# Shaping a two-helix minibinder against a DUF4031 protein

A tryptophan is the landmark of this site on a DUF4031 domain-containing protein from Actinomycetota. It sits in a largely helical patch of hydrophobic side chains, bordered by glutamates and an arginine. Every structure and outcome here comes from computational modelling of the interface, and none from experiment.

Target: MIYVDSPVWPAHGRLWAHLVSDTSLAELHIFAELLGAPRRGFDRDHYDIPSERVPVAIWLGAQATTSRHIARMLRAAGLRRPKHLTTPRPDLPVFLG

Starting binder: QKKKEALRIVKRHYKKFLKNFKKFKKELKHHHHHHHDEGEEEMFKEMKKILKRFKKLFKRLEKEQ

Co-folded model of the target and the binder:
């Protein structure tokens, strides 16, 4: 299943949300392509999407949830690598609307 | 194979999309005959873009078979 949290993370004059899959990165990448989310928005285990796209993501089939729930789910499923083992993300994606 | 799995994922999301698109079109007919609001028109445009992306993705996955 695809999940999205509330768009509360500010960057580039926008608010951003996290898009994840509880199943596989393959599902996540497919869903992001369908949503029109650019691949550069992918970071380890999630996509960043702007607030304007959250309703479209939910309509396309994403389940609204909390950031805490996403973090727990990714850890429990073994899908999230610890931050100290990955390079910090330098930028947020530019979403072509 | 992994390509068959990708096709299953796309088909599953396509079924959900078609249900939502059909429902949305019914709601547009119910409201619209006189006037659409701006939000409904924008969402309809997004749904058409998503439909194009589904078609593109299906073609790509068939080619890879």
């Amino acid at each position: 299943m695809i999940y999205v949290d509330s768009p509360v993370w500010p960057a580039h004059g926008r608010l951003w949300a996290h898009l994840v899959s509880d199943t596989s990165l393959a599902e996540l990448h497919i869903f992001a392509e369908l949503l029109g989310a650019p691949r550069r928005g992918f970071d380890r285990d999630h996509y960043d999407i702007p607030s304007e796209r959250v309703p479209v993501a939910i309509w396309l089939g994403a389940q609204a949830t909390t950031s805490r729930h996403i973090a727990r789910m990714l850890r429990a499923a073994g899908l999230r690598r610890p931050k100290h083992l990955t390079t910090p993300r330098p930028d947020l994606p530019v979403f072509l609307g | 194979q992994k390509k068959k799995e990708a096709l299953r994922i796309v088909k599953r999301h396509y079924k959900k999309f078609l249900k939502n698109f059909k429902k949305f079109k019914k709601e547009l007919k119910h409201h619209h005959h006189h006037h659409h609001d701006e939000g409904e028109e924008e969402m309809f445009k997004e749904m058409k873009k998503i439909l194009k992306r589904f078609k593109k993705l299906f073609k790509r996955l068939e080619k890879e078979q």

The 65-residue binder uses both its helices. On helix 1, I9 and V10 rest against target I30, R12 and H13 engage target E27, and F17, N20 and F21 gather around target W59. On helix 2, F54 and L57 cover target L34, while E46 and R60 form salt bridges with target R53 and E33, respectively. All mutations are in the binder, and each round builds on the running best, initially this design.

## Round 1: I9Y/F21Y/I50D/F54L

I9Y/F21Y/I50D/F54L is expected to hurt badly. No reliable pose emerges, so the new contacts are unknown. Tyrosine may be too bulky for I9's place against target A26, E27 and I30, and D50 puts a charge near hydrophobic target L34, V56 and L60.

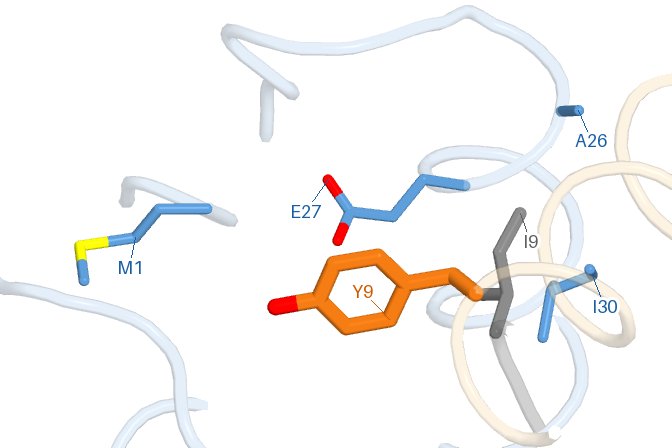
I9Y overlaid on the earlier pose, with the old side chain gray, the new one orange and target M1, A26, E27 and I30 blue. These views use one predicted model apiece and draw its polar contacts as dashes; the discussion ignores those that don't recur across predictions.

## Round 2: I9L/F17Y/F24H

I9L/F17Y/F24H ranks far lower. Y17 keeps the packing on target W59 and L60, and H24 settles against W59. However, L9 loses target A26 and I30, and binder R12 loses its salt bridge to E27. Isoleucine's shape may matter as much as its hydrophobicity.

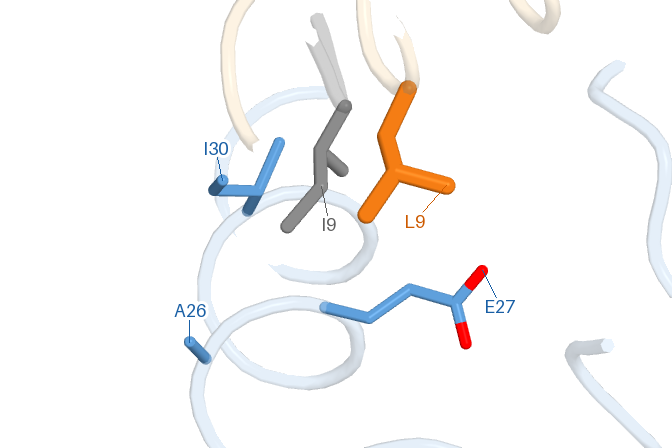
I9L beside target A26, E27 and I30.

## Round 3: F17W/E46D/K49R/F54L

The calculation strongly disfavors F17W/E46D/K49R/F54L, and cannot place the binder with confidence. Tryptophan could crowd F17's spot on target W59 and L60, while the shorter D46 might struggle to reach target R53.

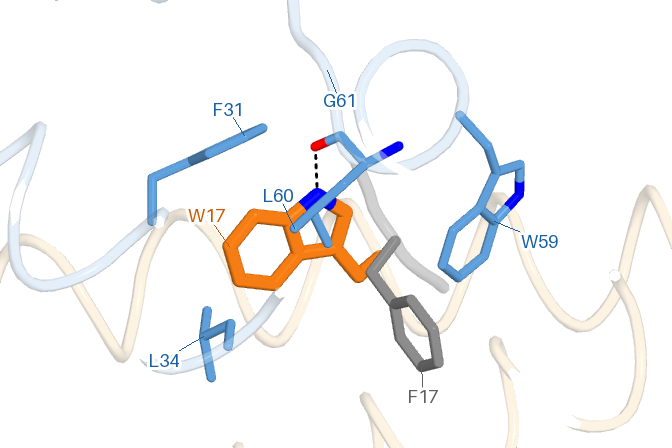
F17W with target F31, L34, W59, L60 and G61.

## Round 4: I9V/F21Y/K49P

I9V/F21Y/K49P comes out far behind in the prediction. V9 retains only target E27, Y21 leaves W59, and binder V10 and M43 lose target I30 and V56, respectively. Proline lacks the amide hydrogen that a helix needs, so P49 may also distort helix 2.

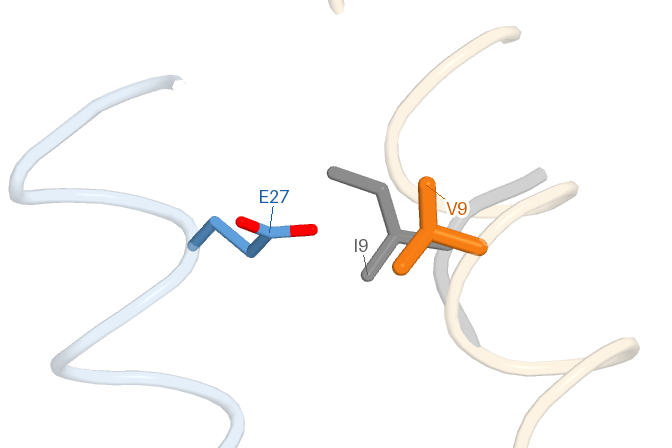
I9V near target E27, with the old binder overlaid on the new pose.

## Round 5: R12H/K49H/F54L

R12H/K49H/F54L is expected to be a much weaker binder, and its pose is uncertain. Histidine is shorter than arginine and mostly neutral, a poor substitute in the salt bridge with target E27. Leucine also offers less surface than F54 to target L34 and L60.

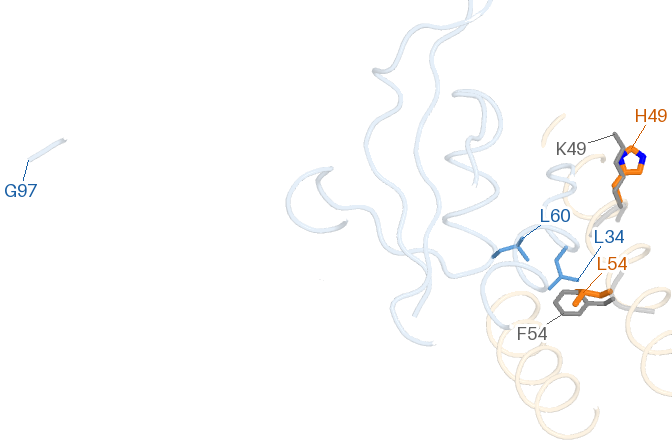
F54L and K49H with target L34, L60 and G97.

## Round 6: H13Q/F17L/N20Q

H13Q/F17L/N20Q ranks lower. Q13 trades histidine's contacts with target E27 and F31 for packing on L34 and a hydrogen bond to the L60 backbone. L17 keeps its partners, but Q20 loses the hydrogen bond to the target W59 backbone. Binder I50 gains W59 while F54 loses L60, an exchange that apparently does not make up the difference.

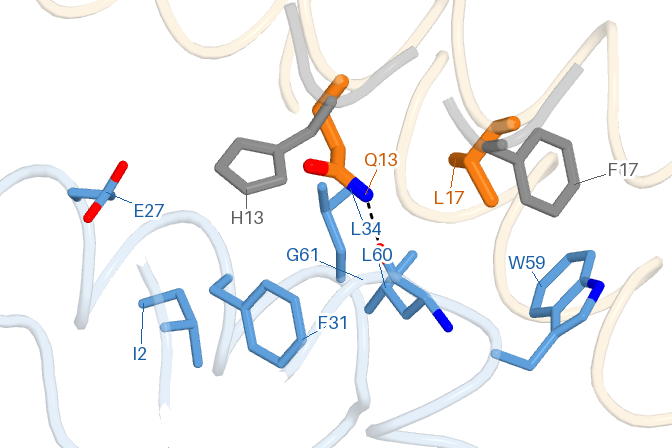
H13Q and F17L among target I2, E27, F31, L34, W59, L60 and G61.

## Round 7: A6K/H13M/E46A/F54Y

A6K/H13M/E46A/F54Y is disfavored by the calculation. K6 and M13 both reach target I30, and Y54 preserves the packing on L34 and L60. The cost may lie in the lost hydrogen bond to target E27, the lost salt bridge to target R53, or binder I9 slipping off A26.

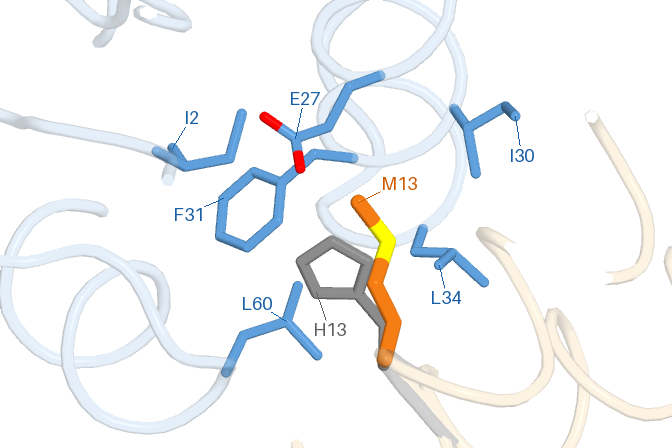
H13M with target I2, E27, I30, F31, L34 and L60.

## Round 8: K4E/V10T/H13L/M43R

K4E/V10T/H13L/M43R comes out far ahead in the prediction and becomes the running best. L13 gives up the hydrogen bond to target E27 but stays on F31, a natural partner for leucine. R43 lies against target W59, whereas methionine lay against V56, and arginine often pairs well with an aromatic ring.

Binder K16 now packs on target G61 and hydrogen-bonds to its backbone, and E46 gains packing on W59 as N20 loses it. T10 only grazes I30, and E4 has no stable contact. The gain belongs to the set, since no mutation is tested alone.

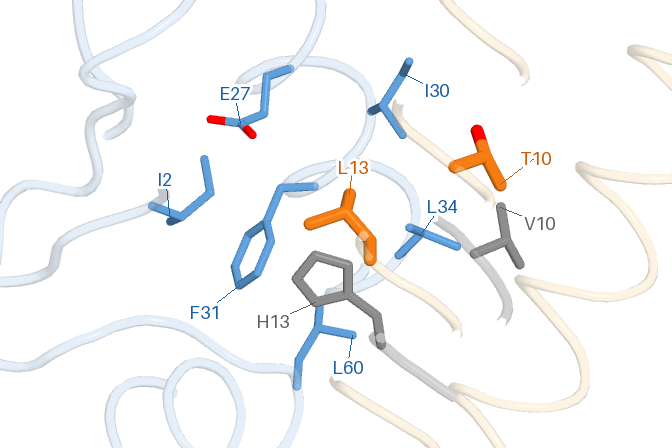
H13L and V10T with target I2, E27, I30, F31, L34 and L60.

## Round 9: A6L/K22N/H36L

A6L/K22N/H36L is expected to help, and all three mutations carry forward into the running best. L6 packs on target I30, which alanine only brushed, and binder L13 now reaches I30 too. Binder N22 and loop residue L36 make no lasting target contact, so fuller cover of I30 is the likeliest explanation.

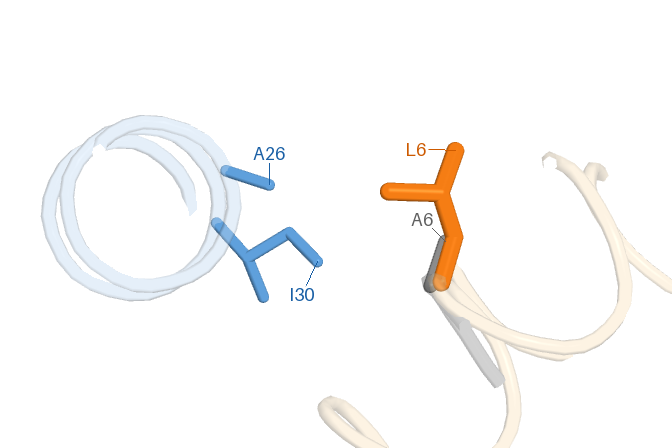
A6L beside target A26 and I30.

## Round 10: F17L/L57M/R60Y

F17L/L57M/R60Y ranks far below the running best. L17 stays on target L60, and M57 adds E33 and L92 to its contact with L34. Y60 abandons the salt bridge to target E33 for D91, L92 and P93. Meanwhile, binder L13 loses I30, K16 loses its hydrogen bond and E46 loses W59. Reaching toward the target's tail seems to cost contacts in the main patch.

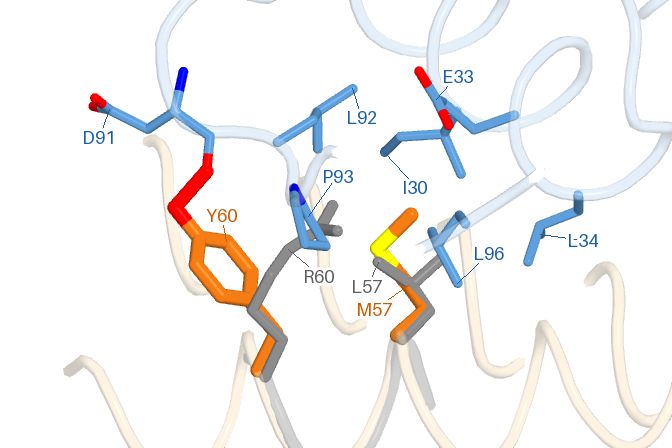
L57M and R60Y with target I30, E33, L34, D91, L92, P93 and L96, the old binder overlaid on the new pose.

## Round 11: L6Y/F17I/E46L/F54L

L6Y/F17I/E46L/F54L is expected to hurt substantially. Y6 adds target A26 and I17 keeps L60, but L46 loses both W59 and the salt bridge to target R53. L54 no longer reaches target L60, as might be expected of a smaller side chain. Binder K16 and R53 each lose a backbone hydrogen bond, and L57 comes off target L34.

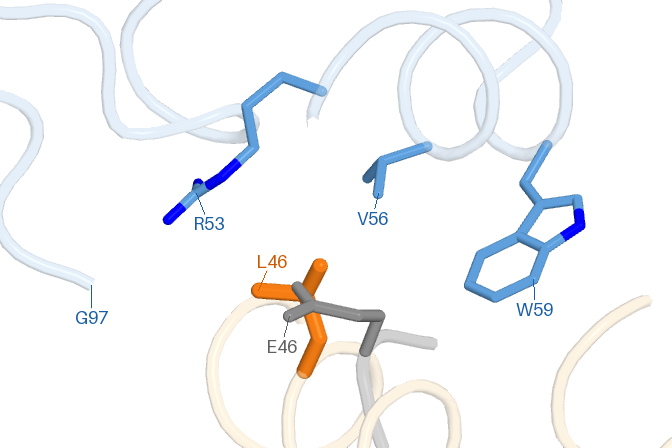
E46L with target R53, V56, W59 and G97.

## Round 12: R12D/K16G/E46Q/F54L

The calculation heavily disfavors R12D/K16G/E46Q/F54L. D12 loses the salt bridge and brings a like charge toward target E27, while G16 has no side chain to offer G61. Q46 keeps its packing but reduces the salt bridge with target R53 to a hydrogen bond. L54 again misses target L60, although binder L13 picks up L34.

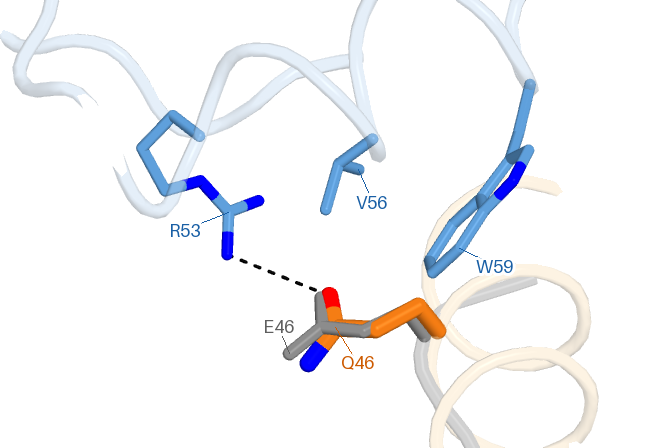
E46Q beside target R53, V56 and W59.

## Round 13: L13V/R43K/I50L/R60H

L13V/R43K/I50L/R60H falls far behind in the prediction. K43 still meets target W59 and L50 adds V56, but the shorter V13 loses I30. H60 leaves target E33 for D91, L92 and P93, much as tyrosine did. Binder K16 also detaches from G61 and E46 from V56, so the damage may be spread over both helices.

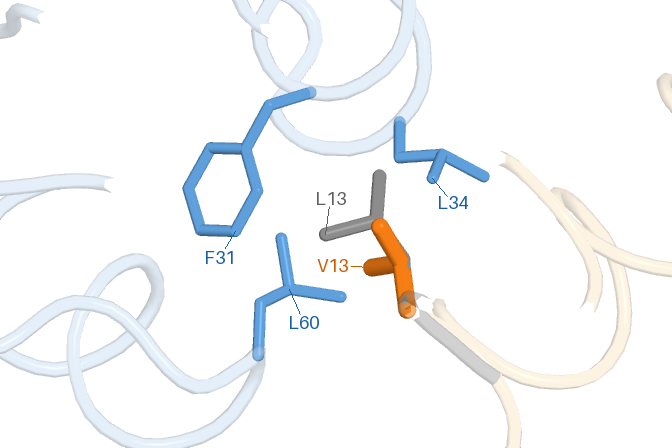
L13V with target F31, L34 and L60, the old binder overlaid on the new pose.

## Round 14: E41K/R43Q/F44L

E41K/R43Q/F44L ranks about level with the running best and is not carried forward. Q43 packs on target W59 as arginine does, and positions 41 and 44 have no stable target contact before or after. A positive charge therefore seems unnecessary at position 43.

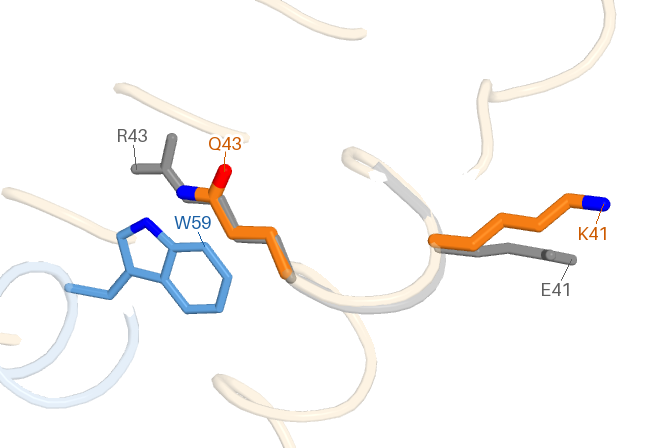
R43Q and E41K, shown with target W59.

## Round 15: L6I/L13G/F17Y/E46F

L6I/L13G/F17Y/E46F is expected to be a far weaker binder, with no dependable pose. G13 removes the side chain covering target I30 and F31 and may loosen helix 1. F46 cannot replace glutamate's charge opposite target R53.

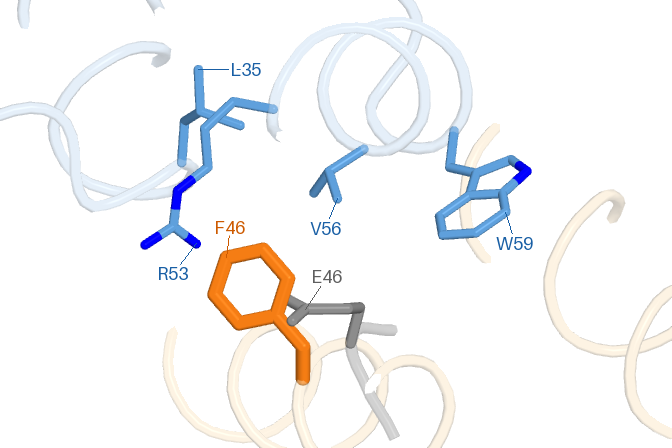
E46F with target L35, R53, V56 and W59.

## Round 16: K16Y/N20W/R43L/I50Y

K16Y/N20W/R43L/I50Y ranks much lower, and the model finds no convincing placement. Large rings replace K16 and N20, which hydrogen-bond to the target backbone at G61 and W59, and also I50, which rests on L60. Crowding and lost hydrogen bonds are both plausible causes.

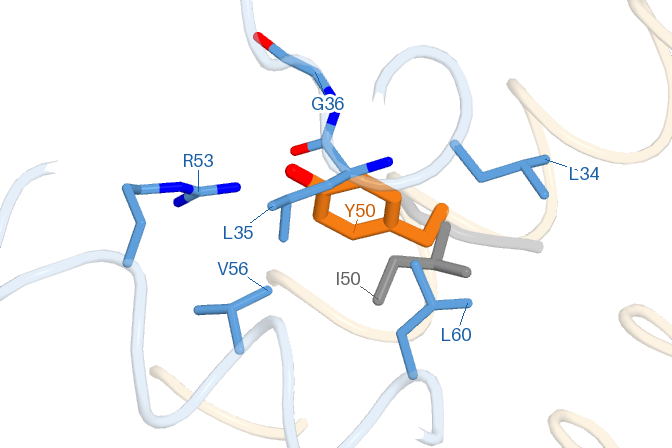
I50Y overlaid on the earlier pose, with target L34, L35, G36, R53, V56 and L60.

## Round 17: Q1S/K25L/L51D/E64M

Q1S/K25L/L51D/E64M is favored by the calculation and becomes the running best. Positions 1 and 64 lie at the binder's ends, 25 in helix 1 and 51 in helix 2. None holds a steady target contact before or after, so the contacts do not explain the gain.

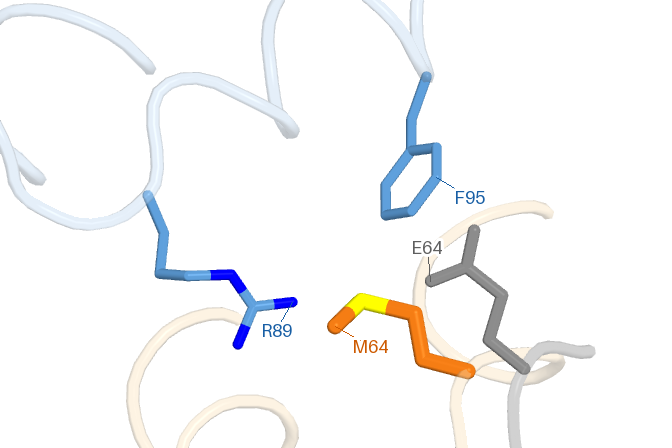
E64M with target R89 and F95, the old binder overlaid on the new pose.

## Round 18: L6A/K16L/F17G/E46K

L6A/K16L/F17G/E46K is expected to hurt severely. A6 and G17 hardly reach target I30 and L60, respectively, and L16 stays on G61 without the hydrogen bond. K46 keeps its packing but replaces the salt bridge with a positive charge near target R53. Binder M47 also loses W59.

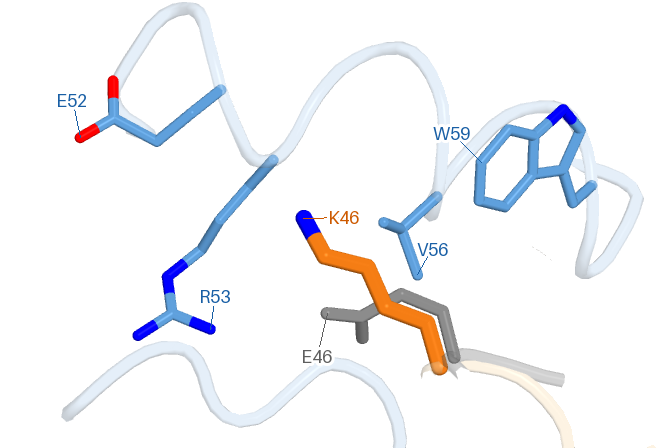
E46K with target E52, R53, V56 and W59.

## Round 19: L13K/R43K/R53K/F54Y

L13K/R43K/R53K/F54Y comes out well behind in the prediction, by a large margin and without a trustworthy pose. K13 brings a charge to hydrophobic target I30 and F31. Lysine may also fail to reproduce the hydrogen bonds from binder R53 to the backbone of target L34 and L35.

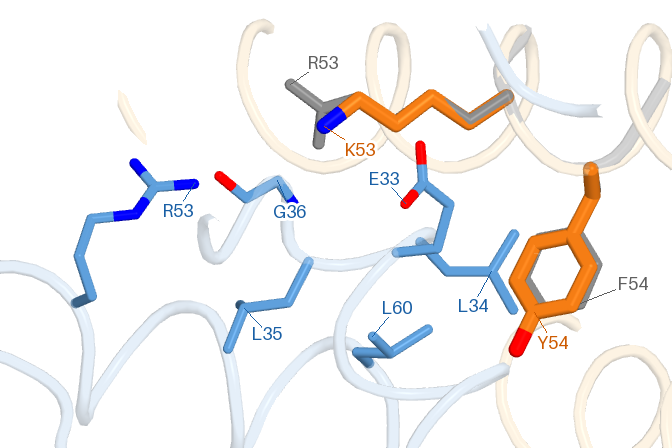
R53K and F54Y overlaid on the earlier pose, with target E33, L34, L35, G36, R53 and L60.

## The final design

The best design overall is that of round 17, which combines K4E/V10T/H13L/M43R, A6L/K22N/H36L and Q1S/K25L/L51D/E64M. It ranks far higher than the start, and its interface is predicted with confidence.

Final binder: SKKEELLRITKRLYKKFLKNFNKFLKELKHHHHHHLDEGEEERFKEMKKIDKRFKKLFKRLEKMQ

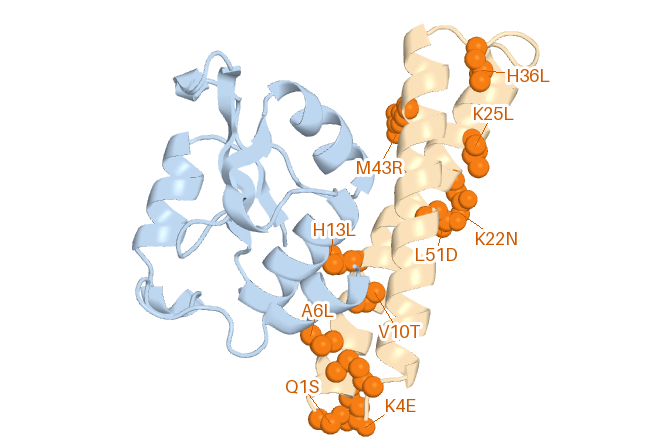
The final complex, with the target pale blue, the binder pale orange and side chains that differ from the start as orange spheres.

## What this target wants

The predictions favor close hydrophobic cover, although mutations always come in groups and preferences at single positions remain inferences. Binder L6, I9 and L13 surround target I30, with L13 also on F31. Binder F17, I50 and F54 cover target L60, and F54 and L57 cover L34. Every variant that replaces I9, F17 or F54 ranks lower, even with a similar side chain. Target W59 is met by binder M47, E46 and a long side chain at 43, where arginine and glutamine both appear to serve.

Around this patch, the predictions favor matched charges, with binder R12 opposite target E27 and binder E46 opposite target R53. They also favor hydrogen bond donors aimed at the target backbone: K16 to G61, N20 to W59, and binder R53 to L34 and L35. Arginine at binder position 60 looks worth keeping, although its salt bridge to E33 is not among the final contacts.

The calculations argue against glycine or proline in the contacting helices, charges facing the hydrophobic patch, reversed charges at binder positions 12 and 46, and large rings at 9, 16, 20 or 50. They also discourage reaching for target D91 to P93 at the expense of the main site.